# Refining a nanobody against a staphylococcal enterotoxin family protein

The target was an enterotoxin family protein from Staphylococcus, possibly a single domain of it, and the binder was a 126-residue nanobody. All structures and binding outcomes described here came from computation, not measurement.

Target sequence: MTHDLLFHDMFLNDASKKDFKVEFENEALSNEFINKNIDIYAGSYSYECHGGETNKTQCSYGGVTLSDNNKYDDYKNIPCNLWIDGHQTEIELTAVKTKKKIVTIQELDVQLRNYLSEKYKLYEKGGDIVKGYVKYHNDDEKNVEYDFYNLNGEYGHEVLKMYADNKTINSDKLHLDIYLFKS

Starting nanobody: QVQLVESGGGLVQPGGSLRLSCAASGSTFDTFLNGWYRQAPGKQRELVAHILINGRIYYADSVKGRFTISRDNAKNTVYLQMNSLKPEDTAVYYCNERSSRRDEDDPGLIRIRFSWGQGTQVTVSS

A model of the two together, with the target as the first chain:
């Protein structure tokens, strides 16, 4: 029942306030953030949902970090290597970035998918890309790997339940290897 | 800076009553005087009651029917009327204020901040 953080009357981008709900896969995850100063990365992919006390509820999955002592002064660009059909391809230095020391993989993955969608029509009908995945490398930890097409053929900025685990990674010594395939 | 001052705590016998007050100063447009929490020795701070900006009120199950929260927006003050007090209500009572704001530098980021007062002791002796 308490897998979620619910914030009533949040001031967001517009003149009206909205209820905001962050969903987690279990209560232990959400309990870490109750009544804490937090940062929620969700503005670019949140969606209207049910479950708030008003008709104006916004929802997201995970993307929560504690705020205290978790920021660098400037953005850190996360190194990314892109391979299309096995050929290394240039990717913009600023495609994925964060100011956070401990960052959710969701925050990085949303940025990456937005970039690839704009540049390569990752999720558009008739686009050239048919398969792809990303590996999140941290020098001292096991890699995390996401398939870009494991969401029942749906894509875009809609809800991605895989982020509900709120998985985090240290932004130091992190790099991404991205593999796309055109058939 | 937001500053929160609790008052009204004290020593009371079981079945007695106390009225707590929390005055806020330095609030901005994006802040909201939220309500009351309490922390007993050796326990985590827990929600007691809060009042939403639209006037809706929430109470913890342990205090429903005994405690009443109210707000005076003109004085920027929140009150907690505590009746039928029990020894298990003994705790330091805190008020808080929440803010939420989209980050100036990162438009995808929403910041939630809580401000806390220093607390007022409530002791219910048996």
């Amino acid at each position: 029942m308490t897998h979620d953080l619910l914030f009533h009357d949040m001031f967001l981008n517009d003149a009206s306030k909205k209820d905001f709900k962050v969903e987690f896969e279990n209560e232990a995850l959400s309990n870490e953030f109750i009544n804490k100063n937090i940062d929620i990365y969700a503005g670019s992919y949140s969606y209207e949902c049910h479950g708030g006390e008003t008709n104006k509820t916004q929802c997201s999955y995970g993307g929560v970090t504690l705020s205290d002592n978790n920021k660098y002064d400037d953005y850190k660009n996360i190194p990314c290597n892109l391979w299309i059909d096995g050929h290394q391809t240039e990717i913009e230095l600023t495609a994925v970035k964060t100011k956070k020391k401990i960052v959710t993989i969701q925050e990085l993955d949303v940025q990456l998918r937005n970039y690839l969608s704009e540049k390569y029509k990752l999720y558009e009908k008739g686009g050239d890309i048919v398969k792809g995945y990303v590996k999140y490398h941290n020098d001292d930890e096991k890699n995390v790997e996401y398939d870009f097409y494991n969401l029942n053929g749906e894509y875009g900025h809609e809800v991605l339940k895989m982020y509900a685990d709120n998985k985090t990674i240290n932004s130091d010594k992190l790099h991404l290897d991205i593999y796309l395939f055109k058939s | 800076q937001v500053q929160l001052v609790e008052s009204g705590g004290g020593l009371v016998q079981p079945g007695g009553s106390l009225r707590l007050s929390c005055a806020a100063s330095g609030s901005t447009f994006d802040t909201f005087l939220n309500g009351w929490y309490r922390q007993a020795p050796g326990k985590q701070r827990e929600l007691v009651a809060h009042i939403l900006i639209n006037g809706r009120i929430y109470y913890a199950d342990s205090v429903k029917g005994r405690f009443t929260i109210s707000r005076d927006n003109a004085k920027n003050t929140v009150y907690l009327q505590m009746n039928s007090l029990k020894p298990e209500d003994t705790a330091v009572y805190y008020c808080n204020e929440r803010s939420s704001r989209r980050d100036e530098d990162d438009p995808g980021l929403i910041r939630i901040r809580f401000s806390w007062g220093q607390g007022t002791q409530v002791t219910v002796s048996s």

Residues are numbered sequentially along each chain, not by an antibody scheme.

In the starting model, CDR3 lay along a target strand. The binder's Gly108, Ile110 and Ile112 formed backbone hydrogen bonds with the target's Ala42 and Gly43, Ile40, and Ile38, respectively. Both binder isoleucines also rested against target Met10. Salt bridges joined binder Arg113 to target Asp39 and binder Asp105 to target Lys99, while CDR2 reached the target's His8, Asp9 and Glu53.

Each trial applied one or more swaps to the parent, meaning the best design so far, and was compared with it.

## Trial 1

F29L/D105T/R113D decreased predicted affinity. The variant could not be placed on the target with confidence. In the parent, binder Phe29 had only grazed target Lys17, but the other two positions had held salt bridges. Thr105 could not offer a charge to target Lys99, and Asp113 would have faced a like charge in target Asp39. Either is a plausible cause, though the swaps were not separated. The starting design remained the parent.

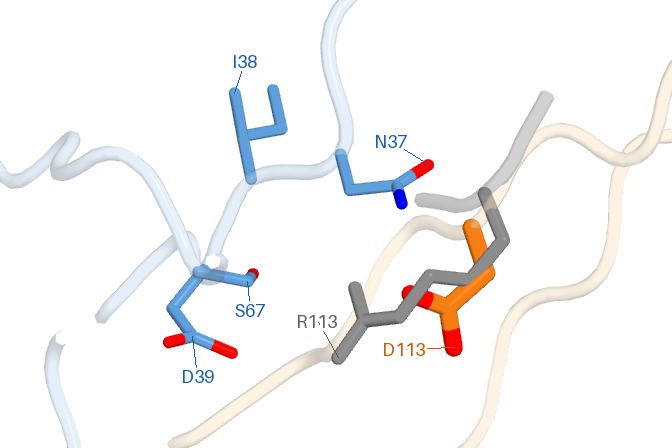
R113D is shown near target Asn37, Ile38, Asp39 and Ser67, with the old side chain gray, the new one orange and target residues blue. In every panel, a dashed line is a polar contact in that particular model; the text follows the consensus of the predictions, so the two can differ.

## Trial 2

R111H was computed to be favorable. In CDR3, Arg111 had only brushed target Ile38 and Asp39, whereas histidine hydrogen-bonded to Asp39. The shorter side chain may have positioned its donor better, even though arginine looks the more obvious partner for an acid. Elsewhere, binder Ile53 and Arg98 lost hydrogen bonds to target Asp9, and binder Arg56 stopped packing against target Glu53. His111 was carried forward.

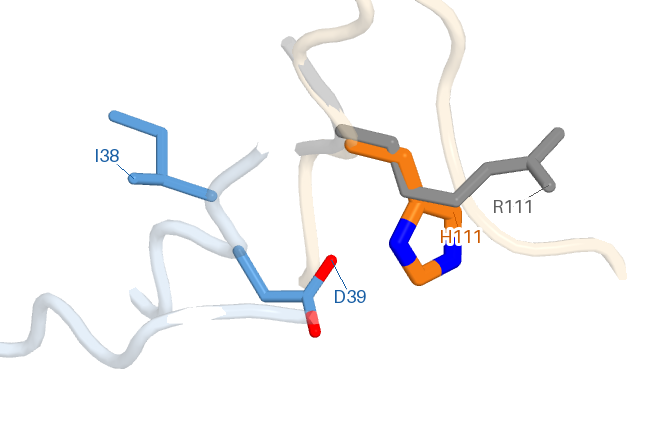
R111H is shown beside target Ile38 and Asp39.

## Trial 3

With S100D/D106P, predicted affinity decreased sharply. Both CDR3 residues had made only slight contact, Ser100 with target Met10 and Phe11, and Asp106 with target Tyr41 and Tyr75. The variant adopted a different pose, in which Asp100 skimmed target Asn13 and Pro106 lay against target Asn114. Proline restricts the backbone and may have reshaped the loop, while the new charge may have suited its greasy surroundings poorly. Neither swap was kept.

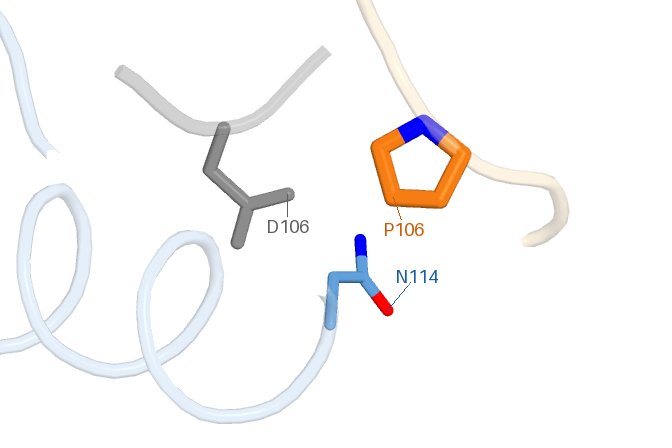
D106P is shown with target Asn114, the old binder laid onto the new pose.

## Trial 4

T31V left predicted affinity essentially unchanged. Thr31 in CDR1 had leaned on target Phe11, while the similarly sized valine found no lasting partner. Binder Ser100 gained packing against target Met10, and binder Ile110 lost it against target Leu12. The threonine's contact appeared dispensable, and the parent was retained.

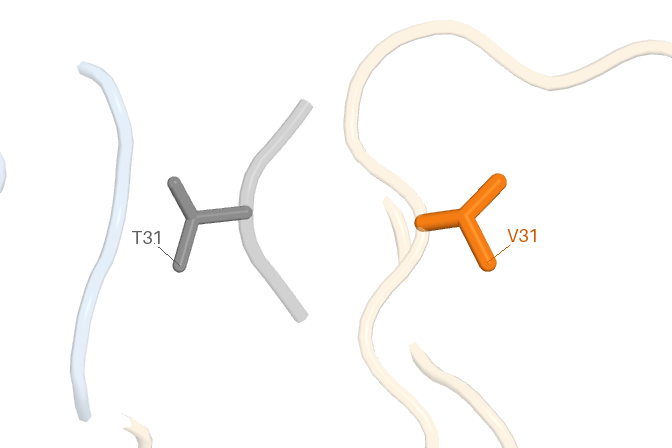
T31V is shown with the old binder laid onto the new pose and no target residue close enough to draw.

## Trial 5

Predicted affinity increased with I53S. In CDR2, Ile53 had pressed against target Lys17, and serine instead hydrogen-bonded to both Lys17 and Asp9. A hydroxyl can donate and accept, which probably suited this charged patch better than a hydrocarbon did. The gain came despite lost contacts from binder Asp30 to target Phe11, and from binder Arg102 and Ile110 to target Leu12. Ser53 joined the parent.

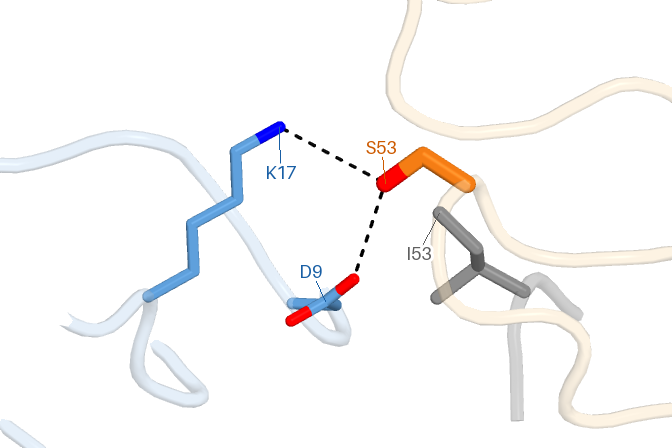
I53S is shown with target Asp9 and Lys17.

## Trial 6

The combination N54S/L109D/F114N was computed to be favorable. In CDR2, Ser54 kept the backbone hydrogen bond to target Asp9 and replaced asparagine's packing with a side-chain hydrogen bond, while binder Ser53 lost its own bond to Asp9. In CDR3, Asp109 preserved leucine's contact with target Tyr41 and added a salt bridge to target Lys100, despite a nearby like charge, Glu107. Asn114 retained phenylalanine's contacts with target Asn35 and Asn37 and added a hydrogen bond to the target's Lys36 backbone.

Binder Phe32 also gained contact with target Asp9, as did binder Asp106 with target Tyr41. Every swap added a polar interaction, so none could be singled out. All three were carried forward.

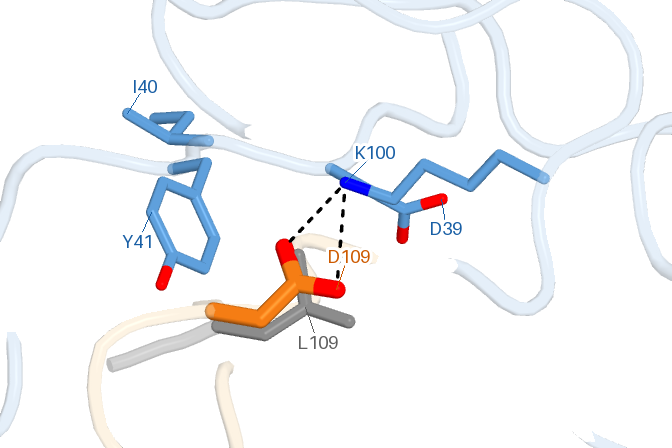
L109D is shown among target Asp39, Ile40, Tyr41 and Lys100.

## Trial 7

D109W was computed to be unfavorable. Tryptophan spread across the target's Asp39, Tyr41, Lys99 and Lys100, but gave up the salt bridge to Lys100. Binder Asp105 also lost its salt bridge to Lys99 and its packing against target Tyr75. Beside these lysines, charge pairing was apparently worth more than broader coverage. Asp109 stayed.

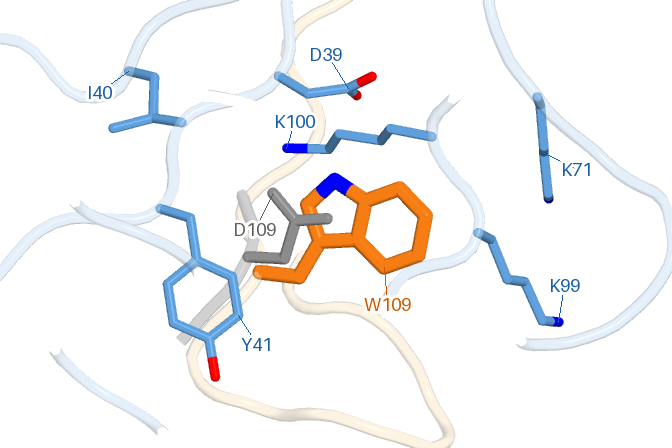
D109W is shown with target Asp39, Ile40, Tyr41, Lys71, Lys99 and Lys100.

## Trial 8

T31A/S53H made no appreciable difference to predicted affinity. Neither threonine nor alanine at binder position 31 held a stable target contact. His53 lay against target Lys17 instead of hydrogen-bonding to it, suggesting that serine's bond was replaceable. Binder Ser100 gained a hydrogen bond to the target's Phe11 backbone, and binder Asn114 lost packing against target Asn35. The parent was unchanged.

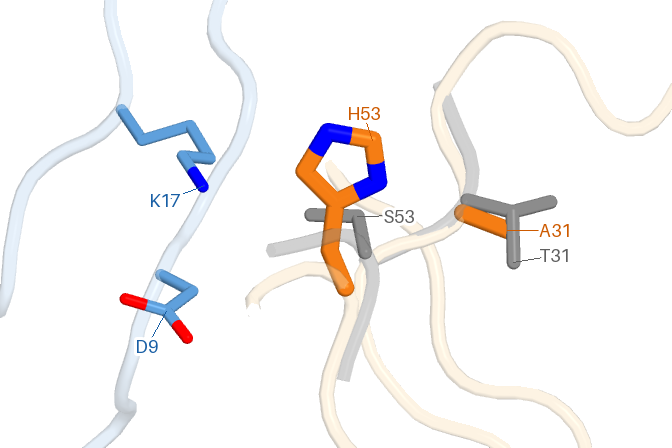
S53H and T31A are shown with target Asp9 and Lys17.

## Trial 9

T31P was computed to be neutral. Proline, like the threonine it replaced, made no persistent contact with the target. This CDR1 position evidently tolerated even a constrained backbone, but the swap was not adopted here.

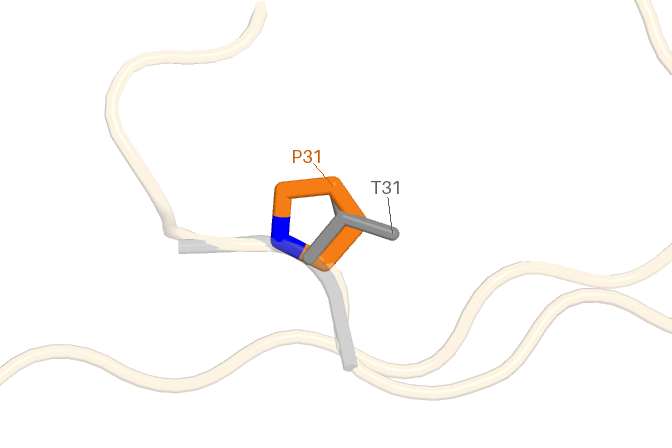
T31P is shown with no target residue near enough to draw.

## Trial 10

Predicted affinity decreased with D30F/I110Y/I112F. In CDR1, Phe30 packed against target Phe11, which aspartate had hardly reached. In CDR3, Tyr110 exchanged contact with target Met10 for Leu12, and Phe112 added target Phe7 to the isoleucine's partners. Both kept their backbone hydrogen bonds.

However, binder Ser100 lost contact with target Met10, and binder Asp106 lost its hydrogen bond to target Tyr41 and came near the like charge of Glu107. The rings may have been too bulky for the loop to sit as before, although no swap was tested alone. All were discarded.

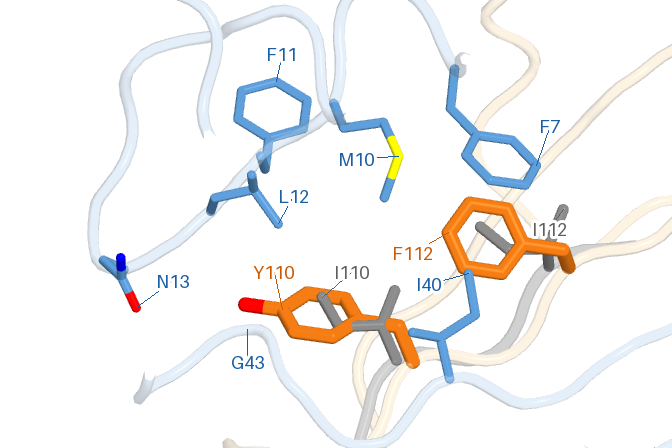
I112F and I110Y are shown with target Phe7, Met10, Phe11, Leu12, Asn13, Ile40 and Gly43.

## Trial 11

D30H had little effect on predicted affinity. Histidine turned the binder's glancing contact with target Phe11 into closer packing, much as phenylalanine had. A ring at this position thus added contact without an evident benefit, and Asp30 remained.

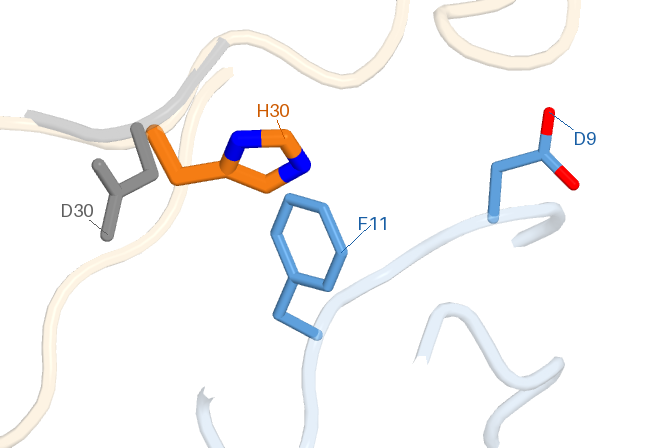
D30H is shown near target Asp9 and Phe11.

## Trial 12

S53N/D109N/I112R was computed to be strongly unfavorable. Asn53 lost the hydrogen bond to target Lys17. Asn109 hydrogen-bonded to target Asp39 and Lys100, but without the salt bridge or the packing against target Tyr41. Arg112 still held target Ile38, yet no longer packed against Met10 or Ile40.

Binder Phe32 also came away from the target's Phe7, Asp9 and Met10, and new hydrogen bonds from binder Asp105 and Asp106 to target Tyr75 did not compensate. Bringing a charge to the hydrophobic patch was a likely cause, though the other swaps may have contributed. The parent was kept.

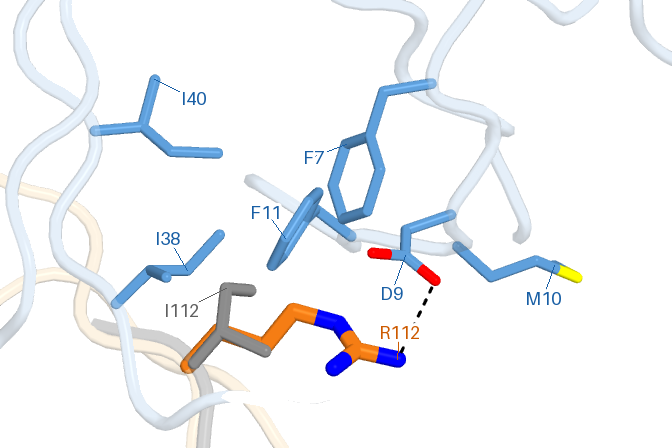
I112R is shown with target Phe7, Asp9, Met10, Phe11, Ile38 and Ile40.

## Trial 13

S54G/I112P produced a large decrease in predicted affinity. No reliable pose emerged, so any explanation rests on the parent's contacts. Glycine removed the hydroxyl that had bonded to target Asp9. Proline lacks a backbone NH and fits strands poorly, so it may have broken the pairing between binder position 112 and target Ile38. Both swaps were dropped.

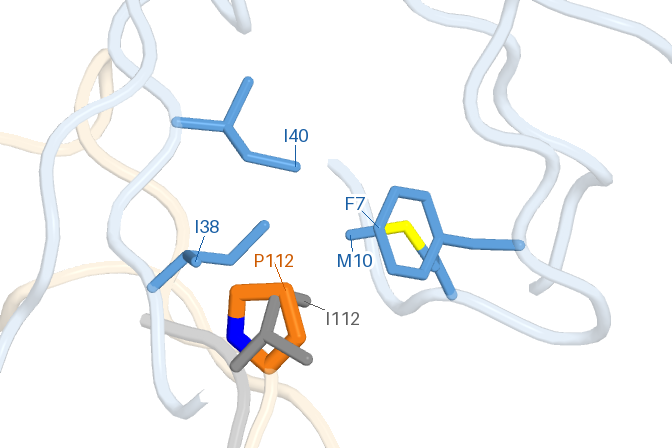
I112P is shown with target Phe7, Met10, Ile38 and Ile40.

## Trial 14

T31P/S54L increased predicted affinity. Leu54 kept the backbone hydrogen bond to target Asp9 and packed against that residue in place of serine's side-chain bond. Pro31 only grazed target Lys17, while binder Ser53 gained packing against it. Because T31P alone had been neutral on this same parent, the leucine probably supplied the gain, perhaps through a snugger fit, though the two may have cooperated. Both were carried forward.

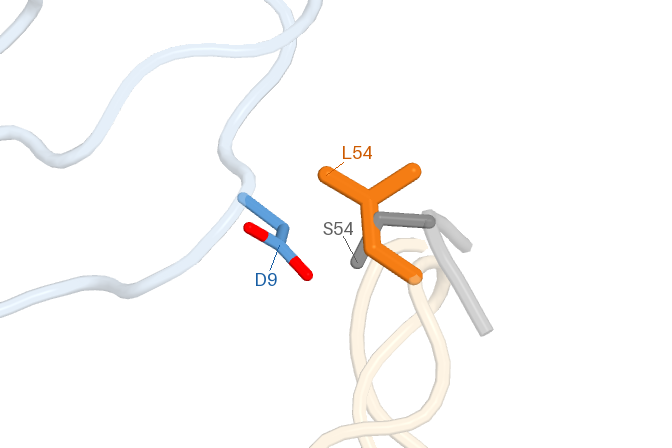
S54L is shown beside target Asp9.

## Trial 15

Predicted affinity decreased steeply with R56Y/R98N/I110P. The variant had no dependable pose. In the parent, Arg56 in CDR2 had contacted target His8 and formed a salt bridge with target Glu53, and Arg98 in CDR3 had engaged target Phe7 and Asn35. Ile110 had paired its backbone with target Ile40, an arrangement proline would be expected to disturb. The three effects could not be disentangled, and the parent stood.

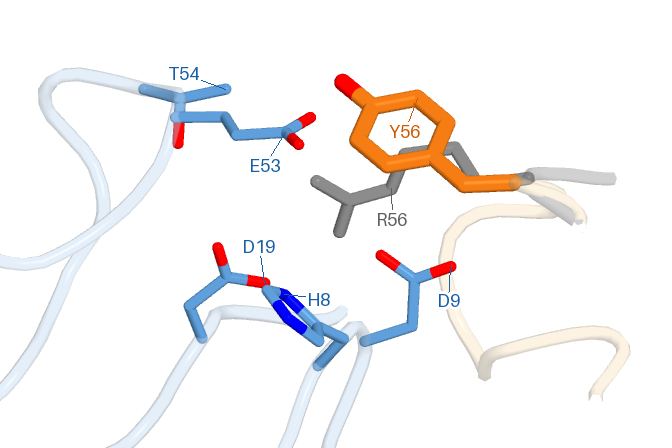
R56Y is shown with target His8, Asp9, Asp19, Glu53 and Thr54, the variant laid onto the earlier design's pose.

## Trial 16

R56G left predicted affinity about the same. Glycine gave up the contact with target His8 and the salt bridge to target Glu53, and binder Arg102 lost a hydrogen bond to target Asn13. The contacts do not explain why this cost so little. The result did suggest that losing the arginine was not, by itself, behind the previous trial's decrease. The parent was retained.

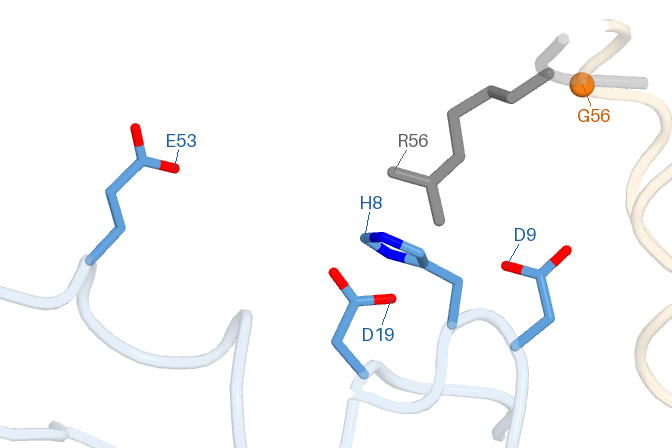
R56G is shown with target His8, Asp9, Asp19 and Glu53.

## The final design

The best design was the one from trial 14, which differed from the start by T31P/I53S/N54L/L109D/R111H/F114N. Its predicted affinity was far higher than the starting design's, and its interface was modelled with confidence.

Final nanobody: QVQLVESGGGLVQPGGSLRLSCAASGSTFDPFLNGWYRQAPGKQRELVAHILSLGRIYYADSVKGRFTISRDNAKNTVYLQMNSLKPEDTAVYYCNERSSRRDEDDPGDIHIRNSWGQGTQVTVSS

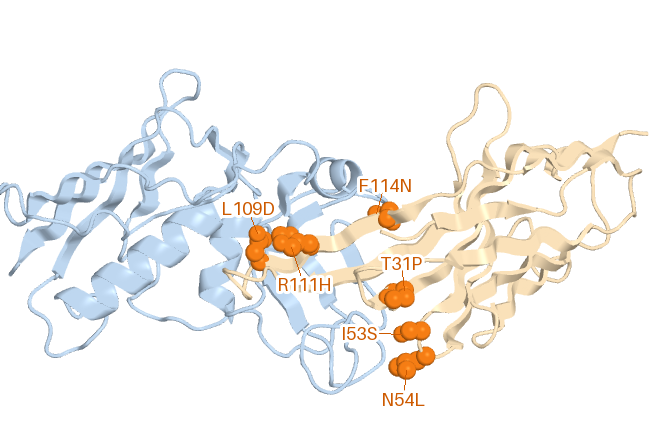
The whole final complex is shown with the target pale blue, the binder pale orange and side chains that differ from the start as orange spheres.

## What this target wants from a binder

The predictions favored a CDR3 whose backbone paired with the target from Ile38 to Gly43, through binder positions 108, 110 and 112. Isoleucines at 110 and 112 covered the hydrophobic surface around target Met10, Ile38 and Ile40, with binder Phe32 against Phe7 and Met10.

Around that core, the models preferred matched polar groups. Binder His111 and Arg113 engaged target Asp39, and binder Asp105 and Asp109 paired with target Lys99 and Lys100. Binder Asn114 bonded to the stretch from target Asn35 to Asn37, though its benefit was never isolated. In CDR2, a modest polar side chain such as serine suited position 53 beside target Lys17, and leucine suited position 54 beside target Asp9. Binder positions 30, 31 and 56 tolerated the single swaps tried.

The predictions argued against replacing Asp109 with a bulky neutral residue. With less certainty, since these swaps came in groups, they also disfavored proline at 106, 110 or 112, aromatic rings at 110 and 112, a charge at 112, and an acid at 113 facing target Asp39.